# Replacements in a minibinder against the SurA PpiC domain

Target, the PpiC domain of the chaperone SurA from Idiomarina loihiensis: QTEYRLAQILISADSNSSQAELEKAKERANTVLNLLDKGSDFADLAVRSSSGSAALDGGDLGWMTVNGMPTLFAEAVDGKSVGDVVGPIRSGIGFHILKVQD

Starting design, an 88-residue minibinder: EAERELRRRARREMREALQGMSREELLALYGAVVMALERLRASASSSSSSSPVHRLVRSVLAAAREYIALKFSEEELREAVRRARRRQ

The site included a hydrophobic patch (target P70, F73 and I93) and a polar loop (target S53, D57 and D60). Binder helix 3 crossed both, helix 1 lay along the loop's aspartates, and helix 4 reached target R90 and S15. All structures and effects described here came from prediction, not measurement.

Each mutant was compared with the template, the best design at that point. Residues belong to the binder unless marked as the target's.

## Helix 3 and its neighbours

With R55→H, R58→L, R65→P and L77→Q, computed binding went down sharply. No reliable pose was found. R55, R65 and L77 had rested on target L56, I93 and G92, respectively, while R58 had only grazed target L56. Proline may have disrupted helix 3, though its effect was not isolated.

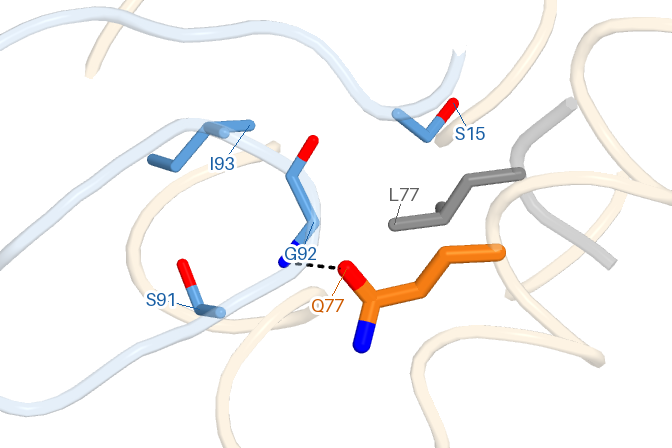
L77→Q near target S15, S91, G92 and I93, with the old side chain in gray, the new one in orange and target residues in blue. Here and below, any dashes link polar atoms that lie close in one sampled model; some don't hold up in repeat predictions, and the text doesn't count them.

The combination A69→I, L70→K, E74→L and L77→N also sent computed binding far down. The complex could not be modelled with confidence. Lysine put a charge where L70 had met target P70, F73 and H96, and leucine could not replace the salt bridge from E74 to target R90. Either could have contributed.

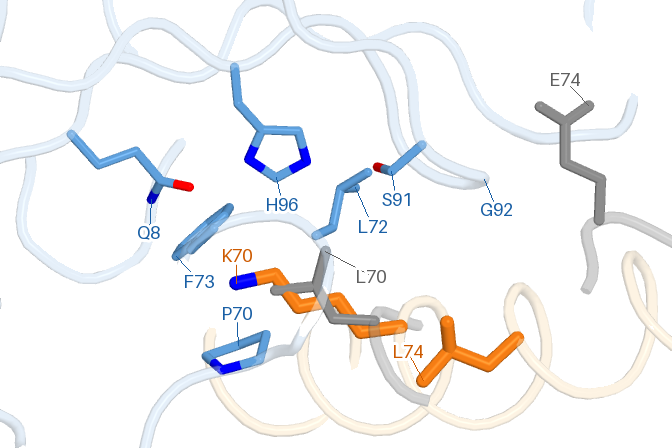
L70→K and E74→L, with the mutant laid onto the template's pose, near target P70, F73, G92 and H96.

Computed binding went down with Y30→L, L70→A and E74→Q. A70 lost target H96 but reached target L72, and L30 lost a marginal contact with target I93. Q74 retained a hydrogen bond to target R90 without the charge pairing, a plausible cost that new contacts from R15 and Q19 did not appear to offset.

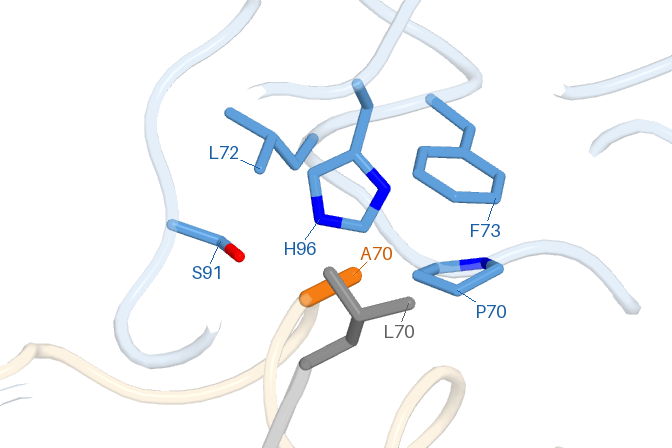
L70→A beside target P70, L72, F73 and H96.

R4→M, A69→L and L70→R produced a large fall in computed binding. The pose was uncertain. Methionine could not reproduce the salt bridge from R4 to target D57, and a bulky, charged arginine at position 70 probably suited the hydrophobic patch poorly.

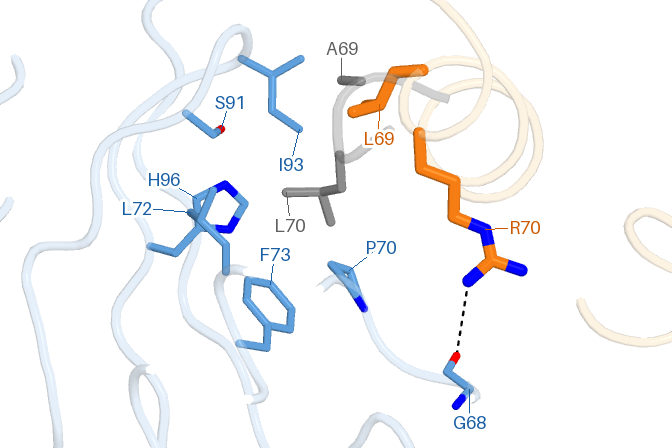
L70→R and A69→L near target P70, L72, F73 and I93.

## The polar edges

For R8→Q with E74→D, computed binding went up. Q8 exchanged a salt bridge to target D60 for a hydrogen bond. D74 kept the salt bridge to target R90 and lay against target S15 instead of G92, while R15 gained contact with target M64. The shorter acid may have fitted this edge better, although neither replacement was tested alone. This mutant became the template.

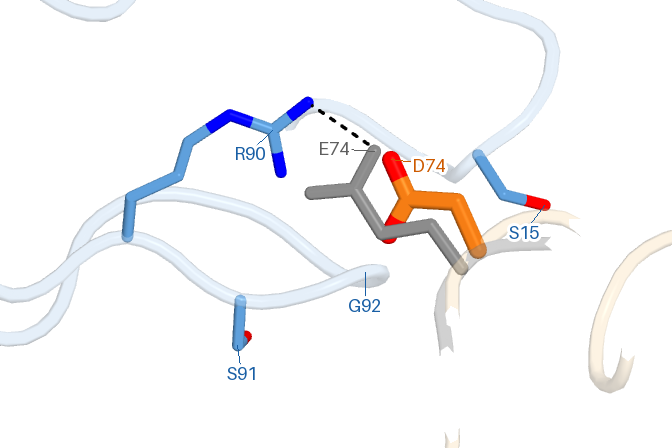
E74→D among target S15, R90, S91 and G92.

Replacements R55→Y, S59→D and R78→F took computed binding steeply down. Y55 still met target L56. D59, however, traded a hydrogen bond to the backbone of target S53 for one to target A54, and sat near the like charge of target D57. F78 lost the hydrogen bond to the target S15 backbone. Repulsion and lost polar anchoring were both likely costs.

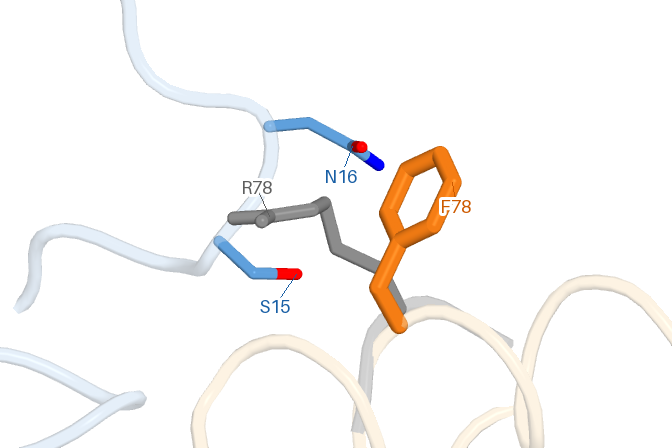
R78→F next to target S15 and N16.

The mutant carrying Q8→E, R65→E, L70→Q and R78→M showed a large drop in computed binding. E8 placed a negative charge near target D60, in place of a hydrogen bond. E65 stayed on target I93, Q70 lost target H96, and M78 could not hydrogen-bond to target S15. Adding acid beside an acidic loop was again a probable liability.

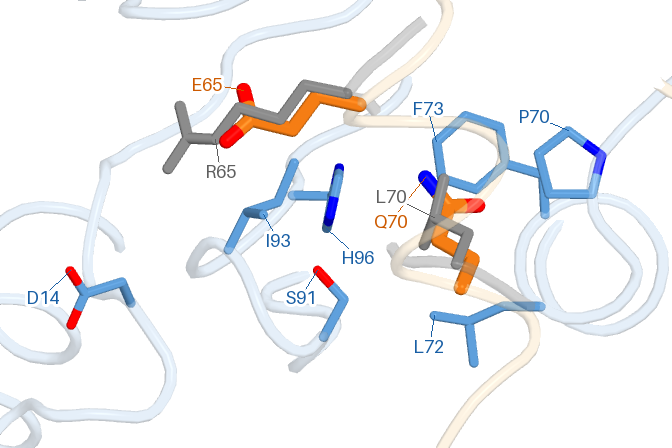
L70→Q and R65→E near target P70, F73, I93 and H96.

## Around target P70

R15→W, A62→L and L70→A together moved computed binding up. W15 gave up a hydrogen bond to the target L61 backbone but spread its ring over target M64, P70 and F73. L62 remained against target S53. A70 contacted target P70, L72 and F73 and formed a backbone-to-backbone hydrogen bond with target L72. Q19 and Y67 also gained contacts, with target G68 and P70, respectively.

Alanine may have let the helix approach more closely while tryptophan covered the patch. Because L70→A had also appeared in a mutant that fared worse, any benefit probably depended on its surroundings. All three replacements entered the template.

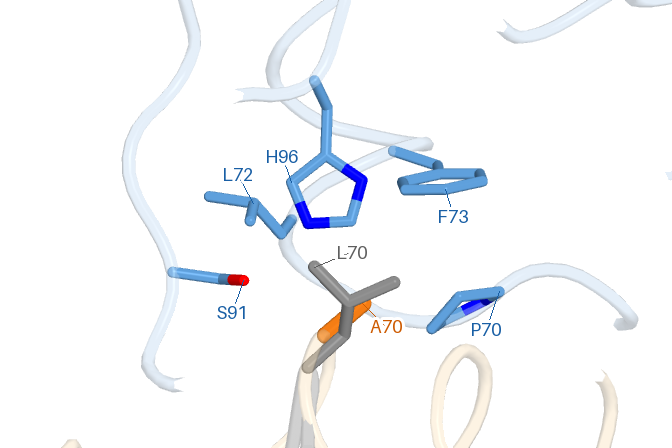
L70→A against target P70, L72, F73 and H96.

After E1→S, Q8→R, V53→E and K71→E, computed binding went up. Positions 1 and 53 had no persistent target contact before or after. Q8 had by then only brushed the target's aspartates, and R8 restored the salt bridge to target D60. Whereas K71 had merely rested on target P70, E71 also hydrogen-bonded to the side chain and backbone of target T71. These polar gains plausibly explained the rise, and all four replacements were carried forward.

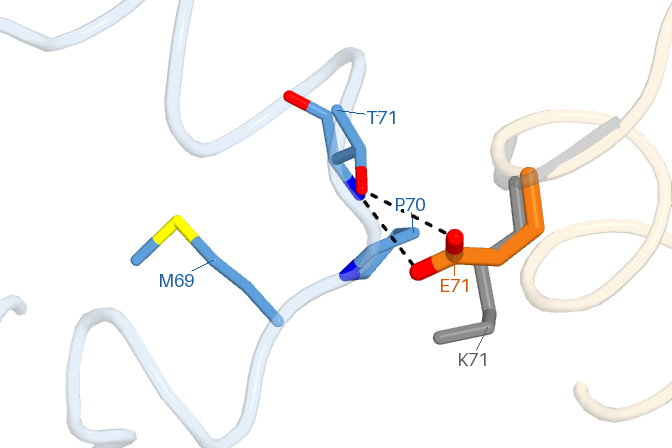
K71→E beside target M69, P70 and T71.

## The central face of helix 3

Computed binding fell steeply with R12→F, L62→G, R65→E and E66→N. Position 12 still only grazed target W63, and position 65 kept target I93. G62 almost lost touch with target S53. N66 held the hydrogen bond to target Q8 but lost those to the side chain and backbone of target S53, suggesting that it was too short to span both residues.

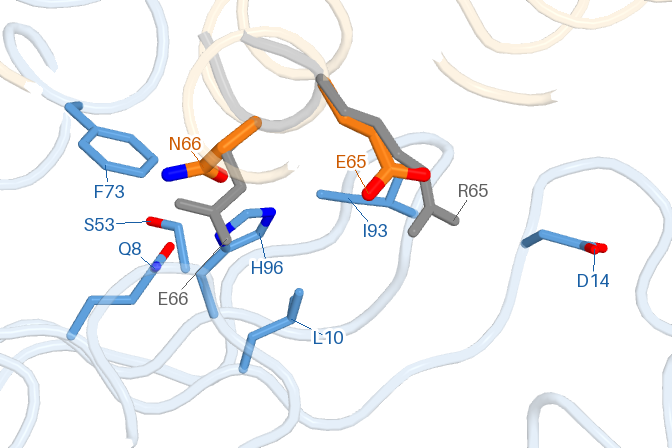
E66→N and R65→E near target Q8, S53, F73 and I93.

Y30→K, S59→Y, E71→L and R78→K drove computed binding far down. K30 lost a marginal contact with target I93. The other three replacements removed hydrogen bonds to target S53, T71 and S15, respectively, and R11 lost its salt bridge to target D57. The penalty may have been spread over several polar anchors. Even lysine, with the same charge as arginine, made no lasting contact at position 78.

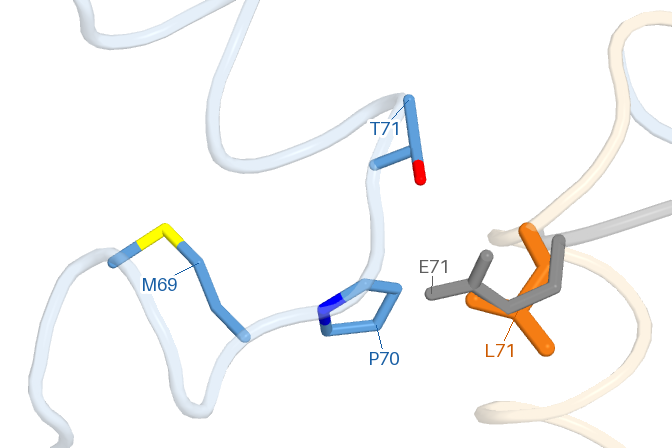
E71→L near target M69, P70 and T71.

The pair R65→W and Y67→I lowered computed binding. W65 added target L10 to its contact with target I93, and I67 still met target P70. W15, however, shifted off target P70 and F73 toward target G68. Poorer coverage of the patch may have outweighed the added contact.

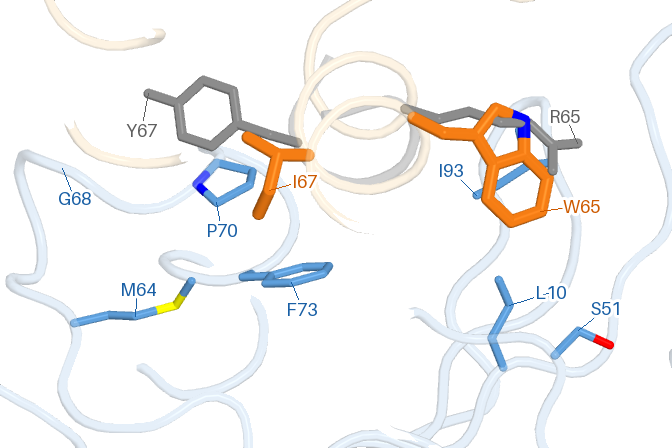
R65→W and Y67→I near target L10, P70, F73 and I93.

A large decrease in computed binding followed Y30→N, L62→R, R65→K and A69→P. N30 no longer grazed target I93, while the other three positions kept their partners, target S53 or I93. Neighbouring A70 lost target P70 and its backbone hydrogen bond to target L72, consistent with proline distorting the helix.

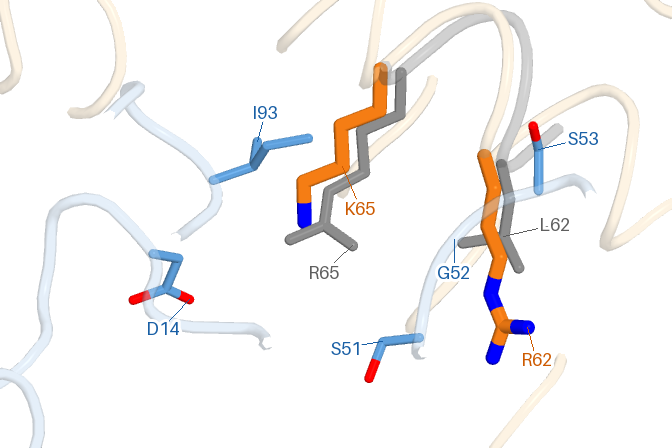
L62→R and R65→K near target G52, S53 and I93.

With A69→G and A70→L, computed binding went down. G69 retained only a faint contact with target I93. L70 reached further, to target S91 and H96, but lacked the backbone hydrogen bond to target L72, and D74 lost its bond to the target G92 backbone. The larger side chain may have held the helix away, while glycine supplied less packing.

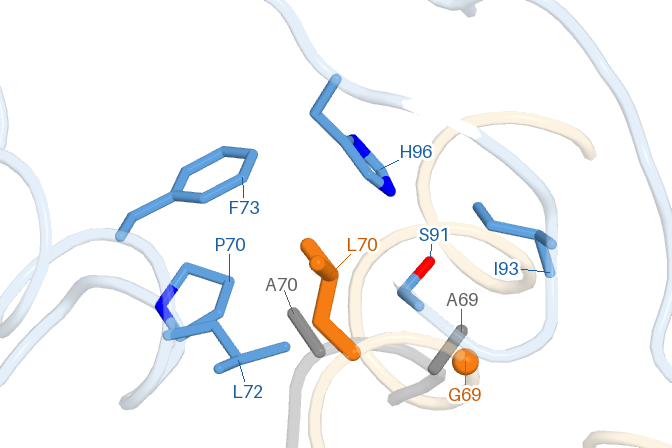
A70→L and A69→G near target L72, F73, S91 and I93.

Introducing L62→Y, A70→K and E71→W sent computed binding sharply down. No dependable pose remained. All three side chains were larger, at positions that had fitted against target S53, the hydrophobic patch and target T71, respectively. As before, a long basic residue at position 70 coincided with an unresolved complex.

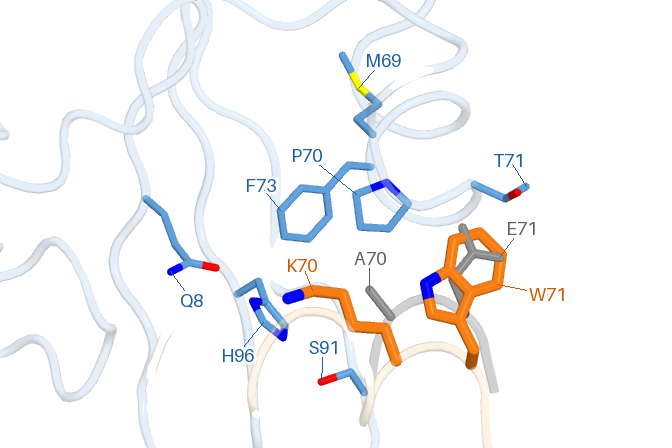
A70→K and E71→W near target P70, T71, F73 and H96.

## The flanks and the core

R7→N combined with E71→Y brought computed binding far down. R7 had lain against target L56 and formed a salt bridge with target D57, whereas N7 made no stable contact. Y71 hydrogen-bonded to the backbone of target M69 instead of to target T71, and W15 lost target P70. A new salt bridge from R8 to target D57 apparently did not compensate.

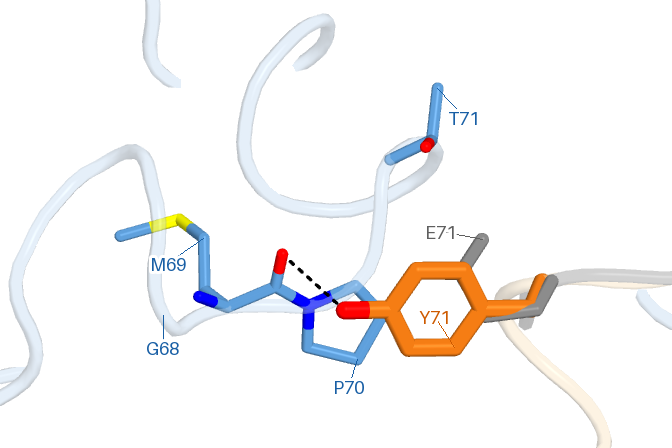
E71→Y beside target G68, M69, P70 and T71.

For Y30→W, E66→N and Y67→R, computed binding dropped heavily. W30 made fuller contact with target I93, and R67 stayed on target P70. N66 again lost the hydrogen bonds to target S53, while A70 lost target F73 and its backbone bond to target L72. The recurring loss at position 66 pointed to a need for glutamate's reach or charge.

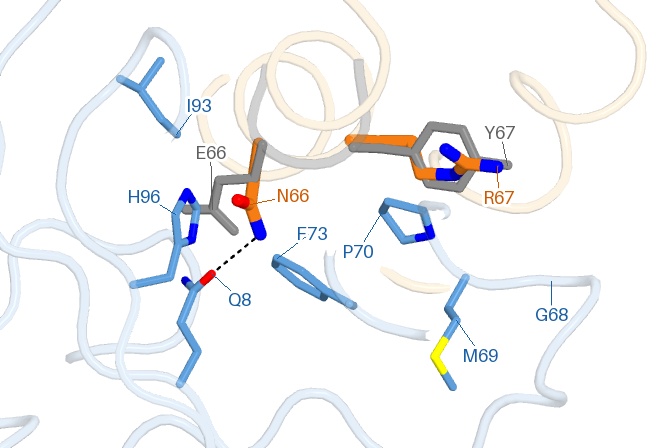
E66→N and Y67→R near target Q8, P70, F73 and I93.

The replacements R7→K, D74→M and L77→V led to a steep decline in computed binding. K7 kept the positive charge but lost target L56 and D57. M74 lay against target R90, S91 and G92 without the aspartate's salt bridge or hydrogen bond. V77, like leucine, only skimmed target G92. Losing a charge pair on each flank was the likely cause.

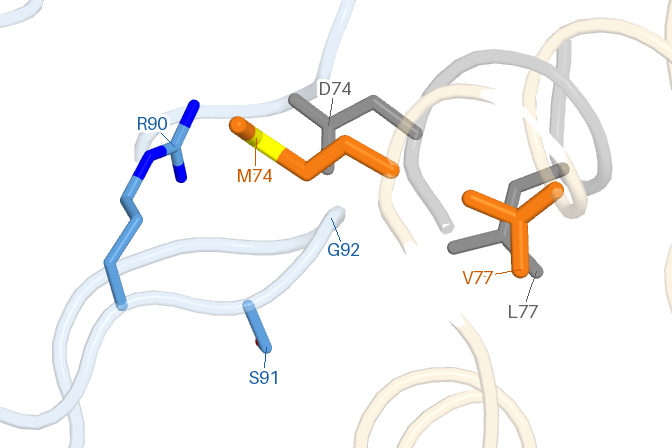
D74→M and L77→V near target R90, S91 and G92.

## Requirements of the site

The best design was the last template: SAERELRRRARREMWEALQGMSREELLALYGAVVMALERLRASASSSSSSSPEHRLVRSVLLAAREYIAAEFSDEELREAVRRARRRQ

It differed from the start by E1→S, R15→W, V53→E, A62→L, L70→A, K71→E and E74→D, with arginine restored at position 8. Its computed binding was far higher than that of the starting design, and its interface was predicted with confidence.

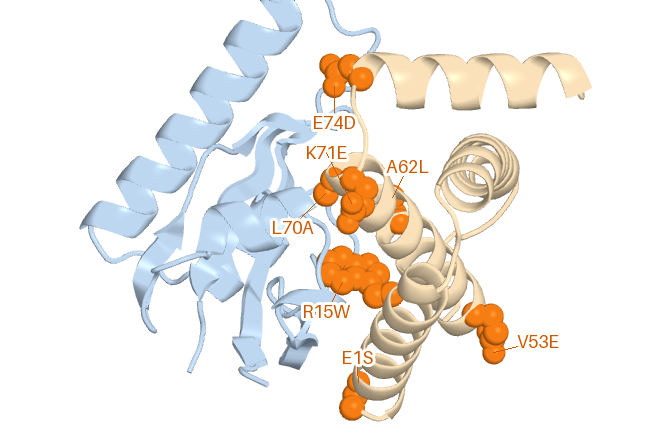
The final complex, with the target in pale blue, the binder in pale orange and side chains that differ from the start as orange spheres.

Because replacements were made in groups, preferences at single positions remained inferences. On the hydrophobic patch, the predictions favored a large aromatic at position 15, over target M64, P70 and F73, together with small alanines at 69 and 70 and tyrosine at 67. At the polar loop, they favored arginines at 4, 7, 8 and 11 facing target D57 and D60, with S59 and L62 against target S53. E66 linked target S53 to target Q8. The remaining favored anchors were glutamate at 71 for target T71, aspartate at 74 for target R90, and arginine at 78 for target S15.

The predictions disfavored acids near target D57 and D60, long basic side chains at position 70, proline or glycine in helix 3, asparagine at 66, and lysine in place of arginine at 7 or 78. Larger hydrophobic side chains did not improve computed binding in any mutant where they displaced a polar anchor.